# Editing a nanobody against a bacterial alpha/beta hydrolase

The target was an alpha/beta hydrolase from Bacillales, possibly just one domain of the full protein. The site in question spanned a helix, neighbouring strands and nearby loops.

Target sequence: MVRIVQPKPLYLKGKSKAVLLLHSFTSTNRDVKKLSQFLNEHEFSCYAPIYKGHGMAPEELAFTGITDWWESVEEGYKFLKNKYSEVAVIGISLGGIFALNVGQCLST

Starting nanobody (VHH): QVQLVESGGGSVQAGGSLRLSCAASGSLFIMAVAGWYRQAPGKQRELVAAILIDGMSSYADFVKGRFTISRDNAKNTVYLQMNSLKPEDTAVYYCKALVGRLGGGNLIDEYWGQGTQVTVSS

All structures and binding changes here were predicted by computation, not observed in experiments. Residues are numbered sequentially along each chain, without an antibody numbering scheme. A script chose the edits and applied them to the incumbent, the best design so far, which was replaced only when beaten.

## Design 1: S58E and K96T

The edits replaced the binder's Ser58 in CDR2 and Lys96 in CDR3, two of its three binding loops. Their contacts were unknown, because the starting nanobody could not be placed reliably on the target.

The predicted interaction lost strength against the incumbent. This variant had no dependable pose either, leaving the loss unexplained.

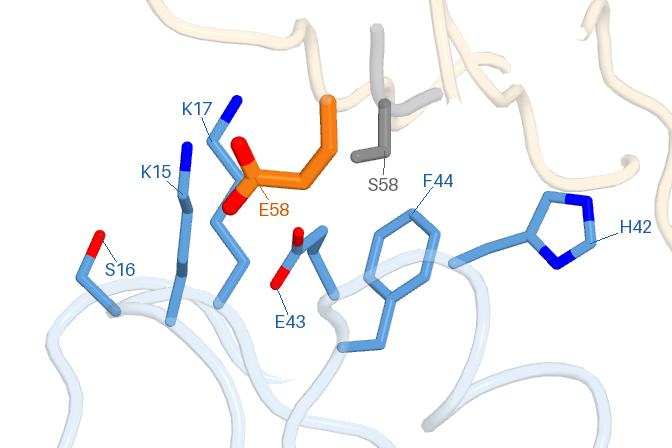
S58E near target Lys17, His42, Glu43 and Phe44, with the old side chain gray, the new one orange and target residues blue. Each close-up shows one of several predicted models, with close polar atoms joined by dashes; the text follows the consensus of the predictions, so the two can differ.

## Design 2: D109S

Asp109 in CDR3, with no established partner, became a neutral serine.

The computed result was a regression. The charge may have mattered, but no trustworthy pose emerged to show how.

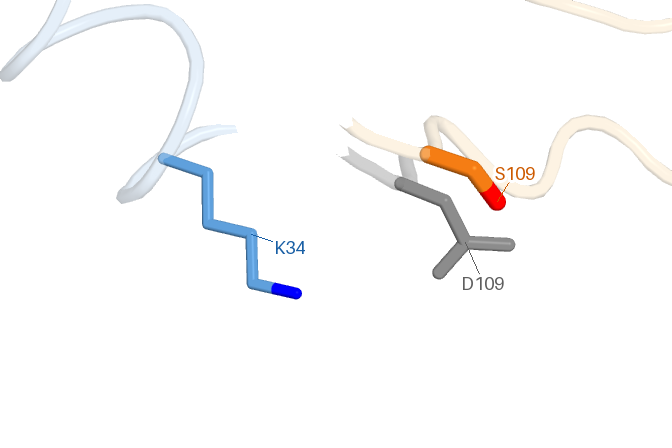
D109S with target Lys34.

## Design 3: V33Y and M56A

Val33 in CDR1 grew to tyrosine, while Met56 in CDR2 shrank to alanine. Neither had known contacts.

With these edits, affinity was expected to fall. Placement remained uncertain, and the two effects could not be separated.

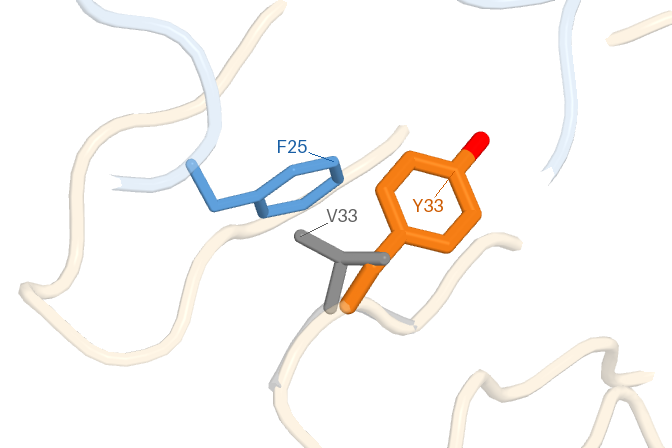
V33Y near target Phe25, with the old binder laid onto the new pose.

## Design 4: N106D and I108M

In CDR3, Asn106 became an acidic aspartate and Ile108 a flexible methionine. Their original contacts were also unknown.

The modelled interaction gained strength, making this the incumbent, and a credible pose appeared. Asp106 hydrogen-bonded to target Ser24 and rested against Ile92, though near the like-charged Asp31. The binder's Met108 lay against target Leu35 and Ile92. Either the hydrogen bond or the hydrophobic contact could have helped anchor the loop.

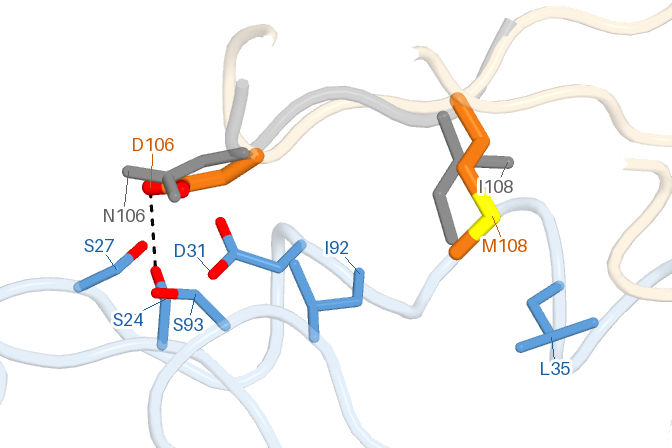
N106D and I108M with target Ser24, Asp31, Leu35 and Ile92.

## Design 5: S58G

Glycine replaced Ser58, which in the new incumbent hydrogen-bonded to the backbone of target His42 and leaned on Phe44.

The prediction was a step back, with no reliable pose. Removing the side chain probably cost those contacts and loosened CDR2.

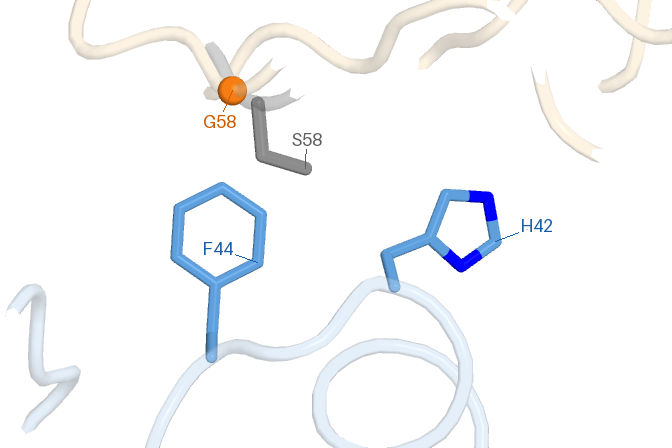
S58G with target His42 and Phe44.

## Design 6: G35E and K96R

Gly35 in CDR1, which grazed target Phe38 and His42, became glutamate. The binder's Lys96, which lay along target Phe38 and formed a salt bridge with Glu41, became arginine.

Affinity was predicted to fall sharply, and the pose became uncertain. Glutamate may have lacked room, or arginine's broader tip may have fitted poorly despite preserving the charge.

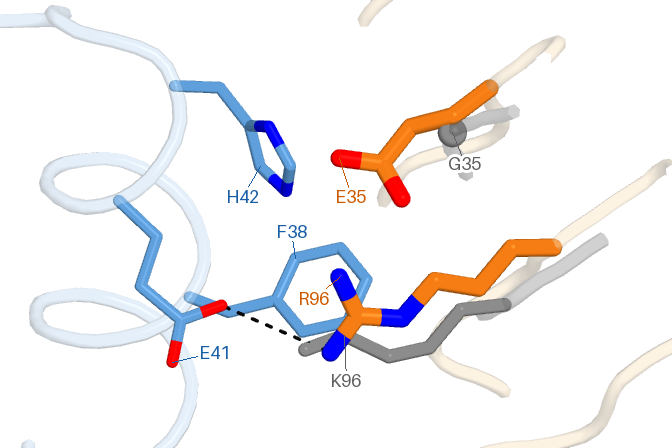
K96R and G35E with target Phe38, Glu41 and His42.

## Design 7: M108P

Proline replaced Met108, the CDR3 residue nestled against target Leu35 and Ile92.

The computed interaction lost a great deal of strength, along with its defined pose. Proline restricts the backbone and cannot donate a backbone hydrogen bond, so it plausibly distorted the loop.

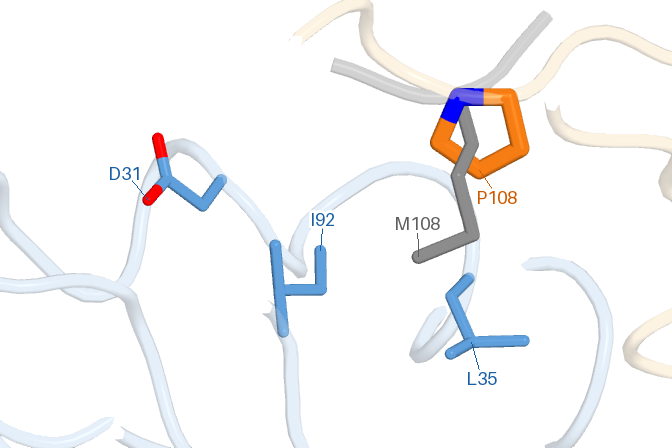
M108P with target Asp31, Leu35 and Ile92.

## Design 8: G35S and D106P

Gly35, in light contact with target Phe38 and His42, became serine. The binder's Asp106, partner to target Ser24 and Ile92, became proline.

This was a large predicted regression, without a convincing pose. Proline may have bent CDR3 while removing a hydrogen bond, or even serine may have crowded position 35.

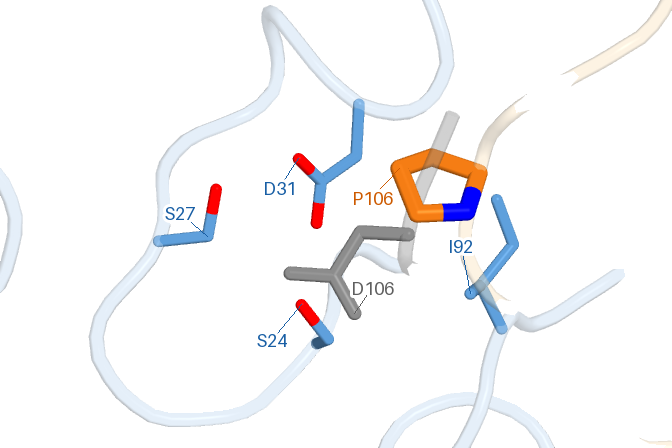
D106P with target Ser24, Ser27, Asp31 and Ile92.

## Design 9: A32I and L52V

Ala32 in CDR1, which only brushed target Ile90, became isoleucine. Leu52 in CDR2, seated against target Val19, Leu39, Phe44 and Ile90, became valine.

Affinity was expected to rise, and both edits were carried forward. Ile32 pressed against target Leu35 and Ile90, while Val52 retained only target Phe44 and Ile90. Enlarging one side chain and trimming another may have matched this hydrophobic surface better, though neither edit was tried alone.

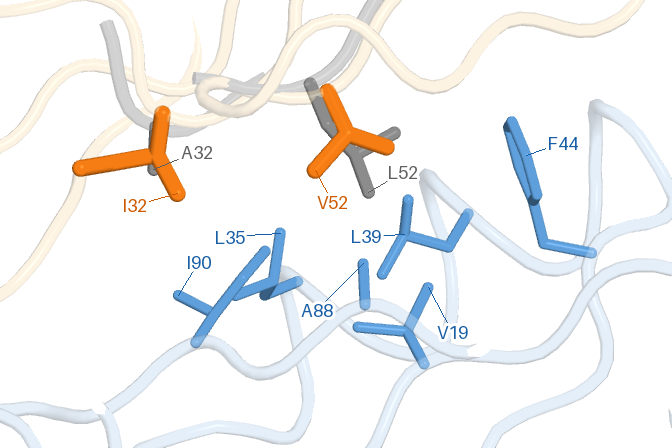
L52V and A32I with target Val19, Leu35, Leu39, Phe44 and Ile90.

## Design 10: M56A and D109G

Alanine replaced Met56, which stretched across target Lys17, Phe44, Glu86 and Ala88. Glycine replaced the binder's Asp109, which formed a salt bridge with target Lys34.

The modelled interaction became much weaker, and its geometry was unresolved. Lost packing, a lost charge pair or both could be responsible. Earlier designs that shortened either residue had also fared worse.

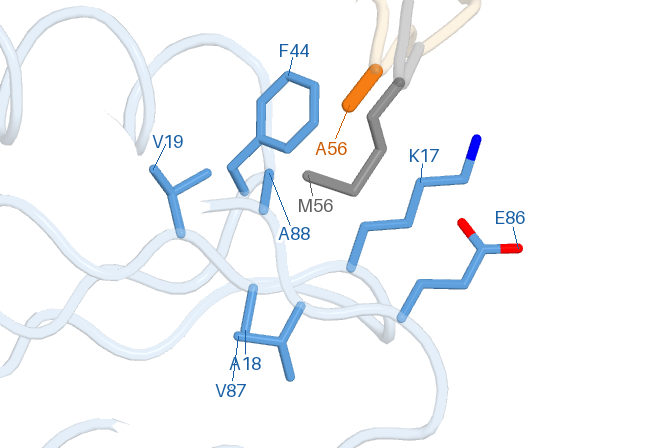
M56A with target Lys17, Phe44, Glu86 and Ala88.

## Design 11: V52M and D54W

In CDR2, Val52, touching target Phe44 and Ile90, became methionine. Its neighbour Asp54, just within reach of target Ala88, became tryptophan.

The computed outcome was a steep regression, with no dependable placement. The added bulk may have been more than the loop could accommodate against the target's strands.

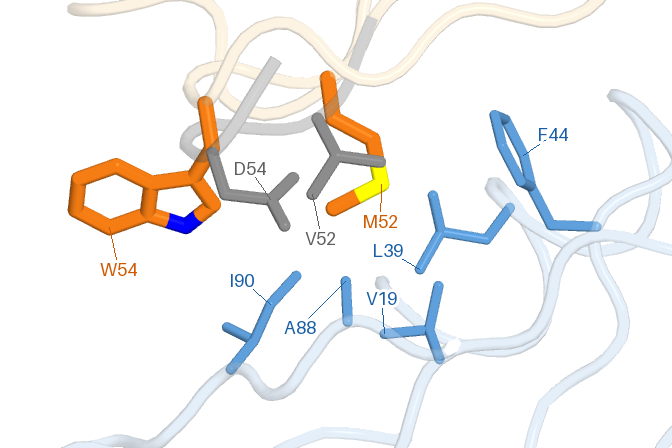
V52M and D54W with target Phe44, Ala88 and Ile90.

## Design 12: S58N

Asparagine replaced Ser58, which still contacted target Phe44 and hydrogen-bonded to the His42 backbone.

Predicted affinity rose, and this design became the incumbent. Asn58 preserved both contacts and added a hydrogen bond to the backbone of target Glu43, probably thanks to its longer amide side chain.

Elsewhere, binder Leu47 met target Glu43, binder Ala50 met target Phe44, and the backbone of binder Met108 hydrogen-bonded to target Lys34. In exchange, the binder lost Val33's contact with target Leu35 and Tyr37's hydrogen bond to target Glu41.

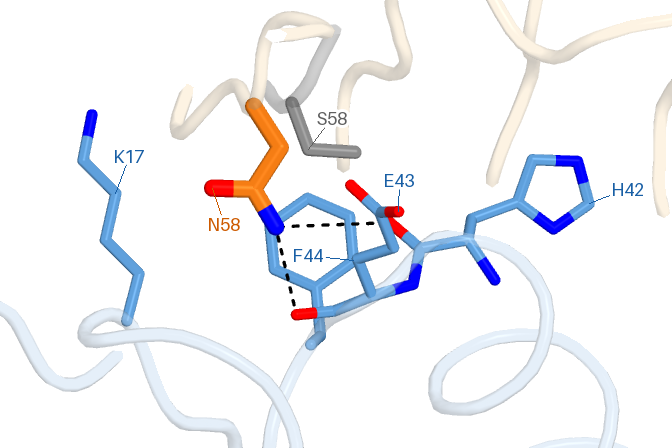
S58N with target Lys17, His42, Glu43 and Phe44.

## Design 13: G103N

Gly103 in CDR3, which made no consistent contact with the target, became asparagine.

The predicted interaction kept about the same strength, so the incumbent stayed. Asn103 found no lasting partner either, suggesting that this side chain contributed little.

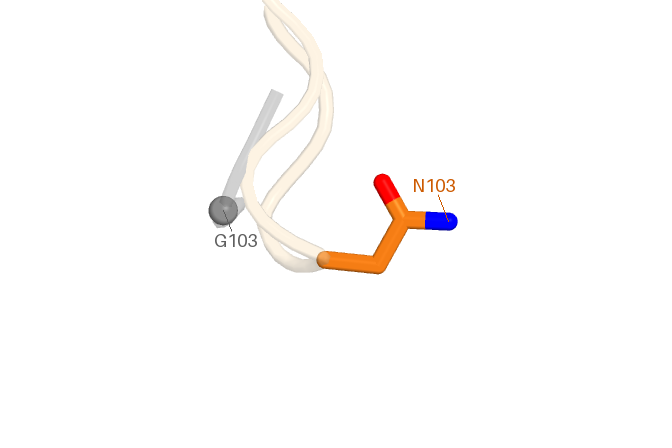
G103N, with no target residue close enough to draw.

## Design 14: A97T and M108V

In CDR3, Ala97, which skimmed target Phe38, became threonine. Valine replaced Met108, which touched target Leu35 and bonded through its own backbone to target Lys34.

The model showed essentially no change, and neither edit was kept. Val108 preserved both contacts, suggesting methionine was not essential there, while Thr97 had no stable partner. Binder Val33 regained target Leu35, perhaps offsetting the loss of the recent Leu47 and Ala50 contacts and Asp109's salt bridge to the target.

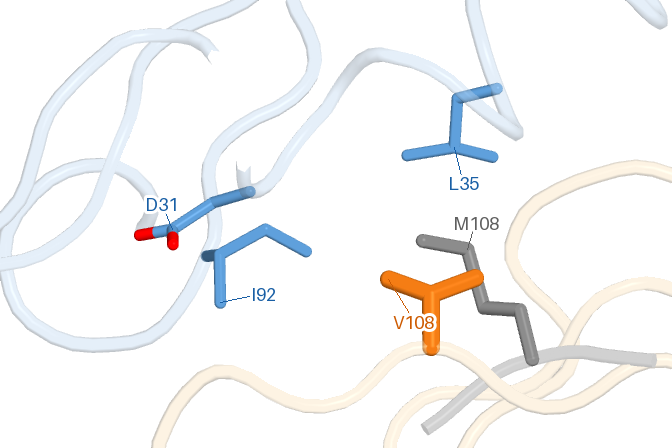
M108V with target Asp31, Leu35 and Ile92.

## Design 15: R101D

Arg101 in CDR3, with no persistent target contact, became aspartate, reversing its charge.

Affinity was expected to increase, and the edit joined the incumbent. Asp101 had no regular partner itself, but its neighbour Leu102 now rested on target Ile90 and formed a backbone-to-backbone hydrogen bond with target Ser93. The benefit was probably indirect, through a change in loop shape.

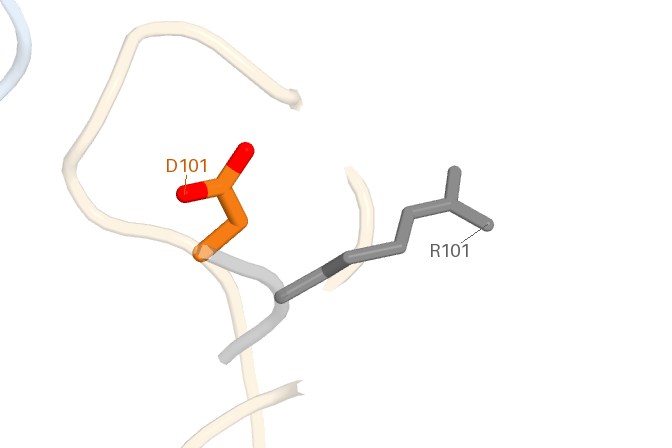
R101D, with no target residue near enough to show.

## Design 16: M56W and A97I

Tryptophan replaced Met56, which lay across target Lys17, Phe44, Glu86 and Ala88. Isoleucine replaced Ala97, at the fringe of target Phe38.

The computed interaction lost much of its strength. Trp56 kept methionine's partners and also reached target Ala18 and Val87, while Ile97 still only grazed target Phe38. Binder Tyr37 and Asp106 gained hydrogen bonds to target Glu41 and Ser24, respectively.

However, CDR2 lost Ala50's contact with target Phe44, Ile53's with target Ile90, and Asn58's bond to target Glu43. The large ring may have pried that loop away, although Ile97 could share the blame.

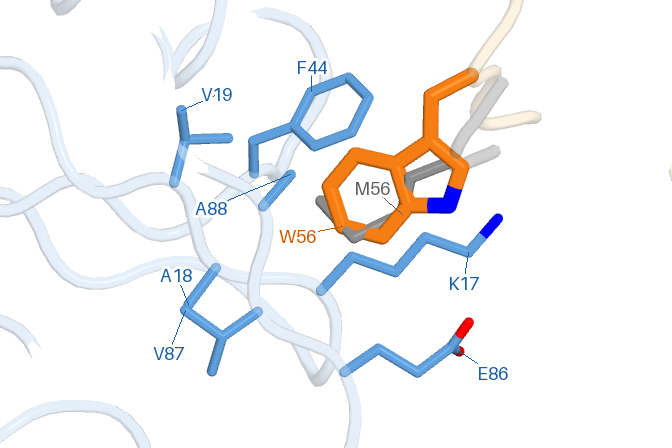
M56W with target Lys17, Ala18, Phe44, Glu86, Val87 and Ala88.

## The resulting nanobody

Design 15 was the best overall, carrying A32I, L52V, S58N, R101D, N106D and I108M. Its predicted binding was far better than the starting nanobody's, though confidence in its interface was only moderate.

Final sequence: QVQLVESGGGSVQAGGSLRLSCAASGSLFIMIVAGWYRQAPGKQRELVAAIVIDGMSNYADFVKGRFTISRDNAKNTVYLQMNSLKPEDTAVYYCKALVGDLGGGDLMDEYWGQGTQVTVSS

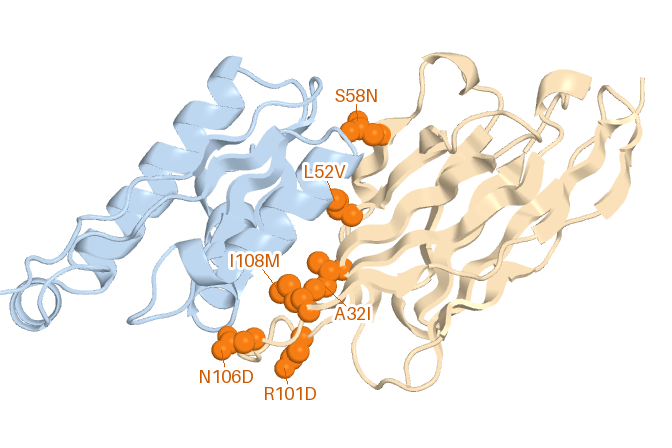
The final complex, with the target pale blue, the binder pale orange and side chains that differ from the start as orange spheres.

## What this target wants from a binder

The predictions favored moderately sized hydrophobic side chains across the helix and strands. Binder Ile32, Val33 and Leu98 covered target Leu35, Phe38 and Leu39. Binder Ala50, Val52 and Met56 gathered around target Phe44, while binder Ile53 and Leu102 met target Ile90. Framework Tyr37 and Leu47 added contact with target His42.

Around that patch, they favored polar groups with suitable reach, most clearly asparagine at 58 for the backbone of target His42 and Glu43. Binder Lys96 and Asp61 formed salt bridges with target Glu41 and Lys15. CDR3 did best with aspartate at 101 and with backbone hydrogen bonds from positions 102 and 108 to target Ser93 and Lys34. Either methionine or valine appeared acceptable at 108.

The clearest things to avoid were proline at 108, glycine at 58 and, at least in the starting nanobody, serine in place of Asp109. Paired edits also cast suspicion on proline at 106, enlarging Gly35, replacing Lys96 or Met56, and adding bulk at 52 and 54. Overall, the predictions favored side chains that fitted while preserving their neighbours' contacts over those that simply touched more of the target.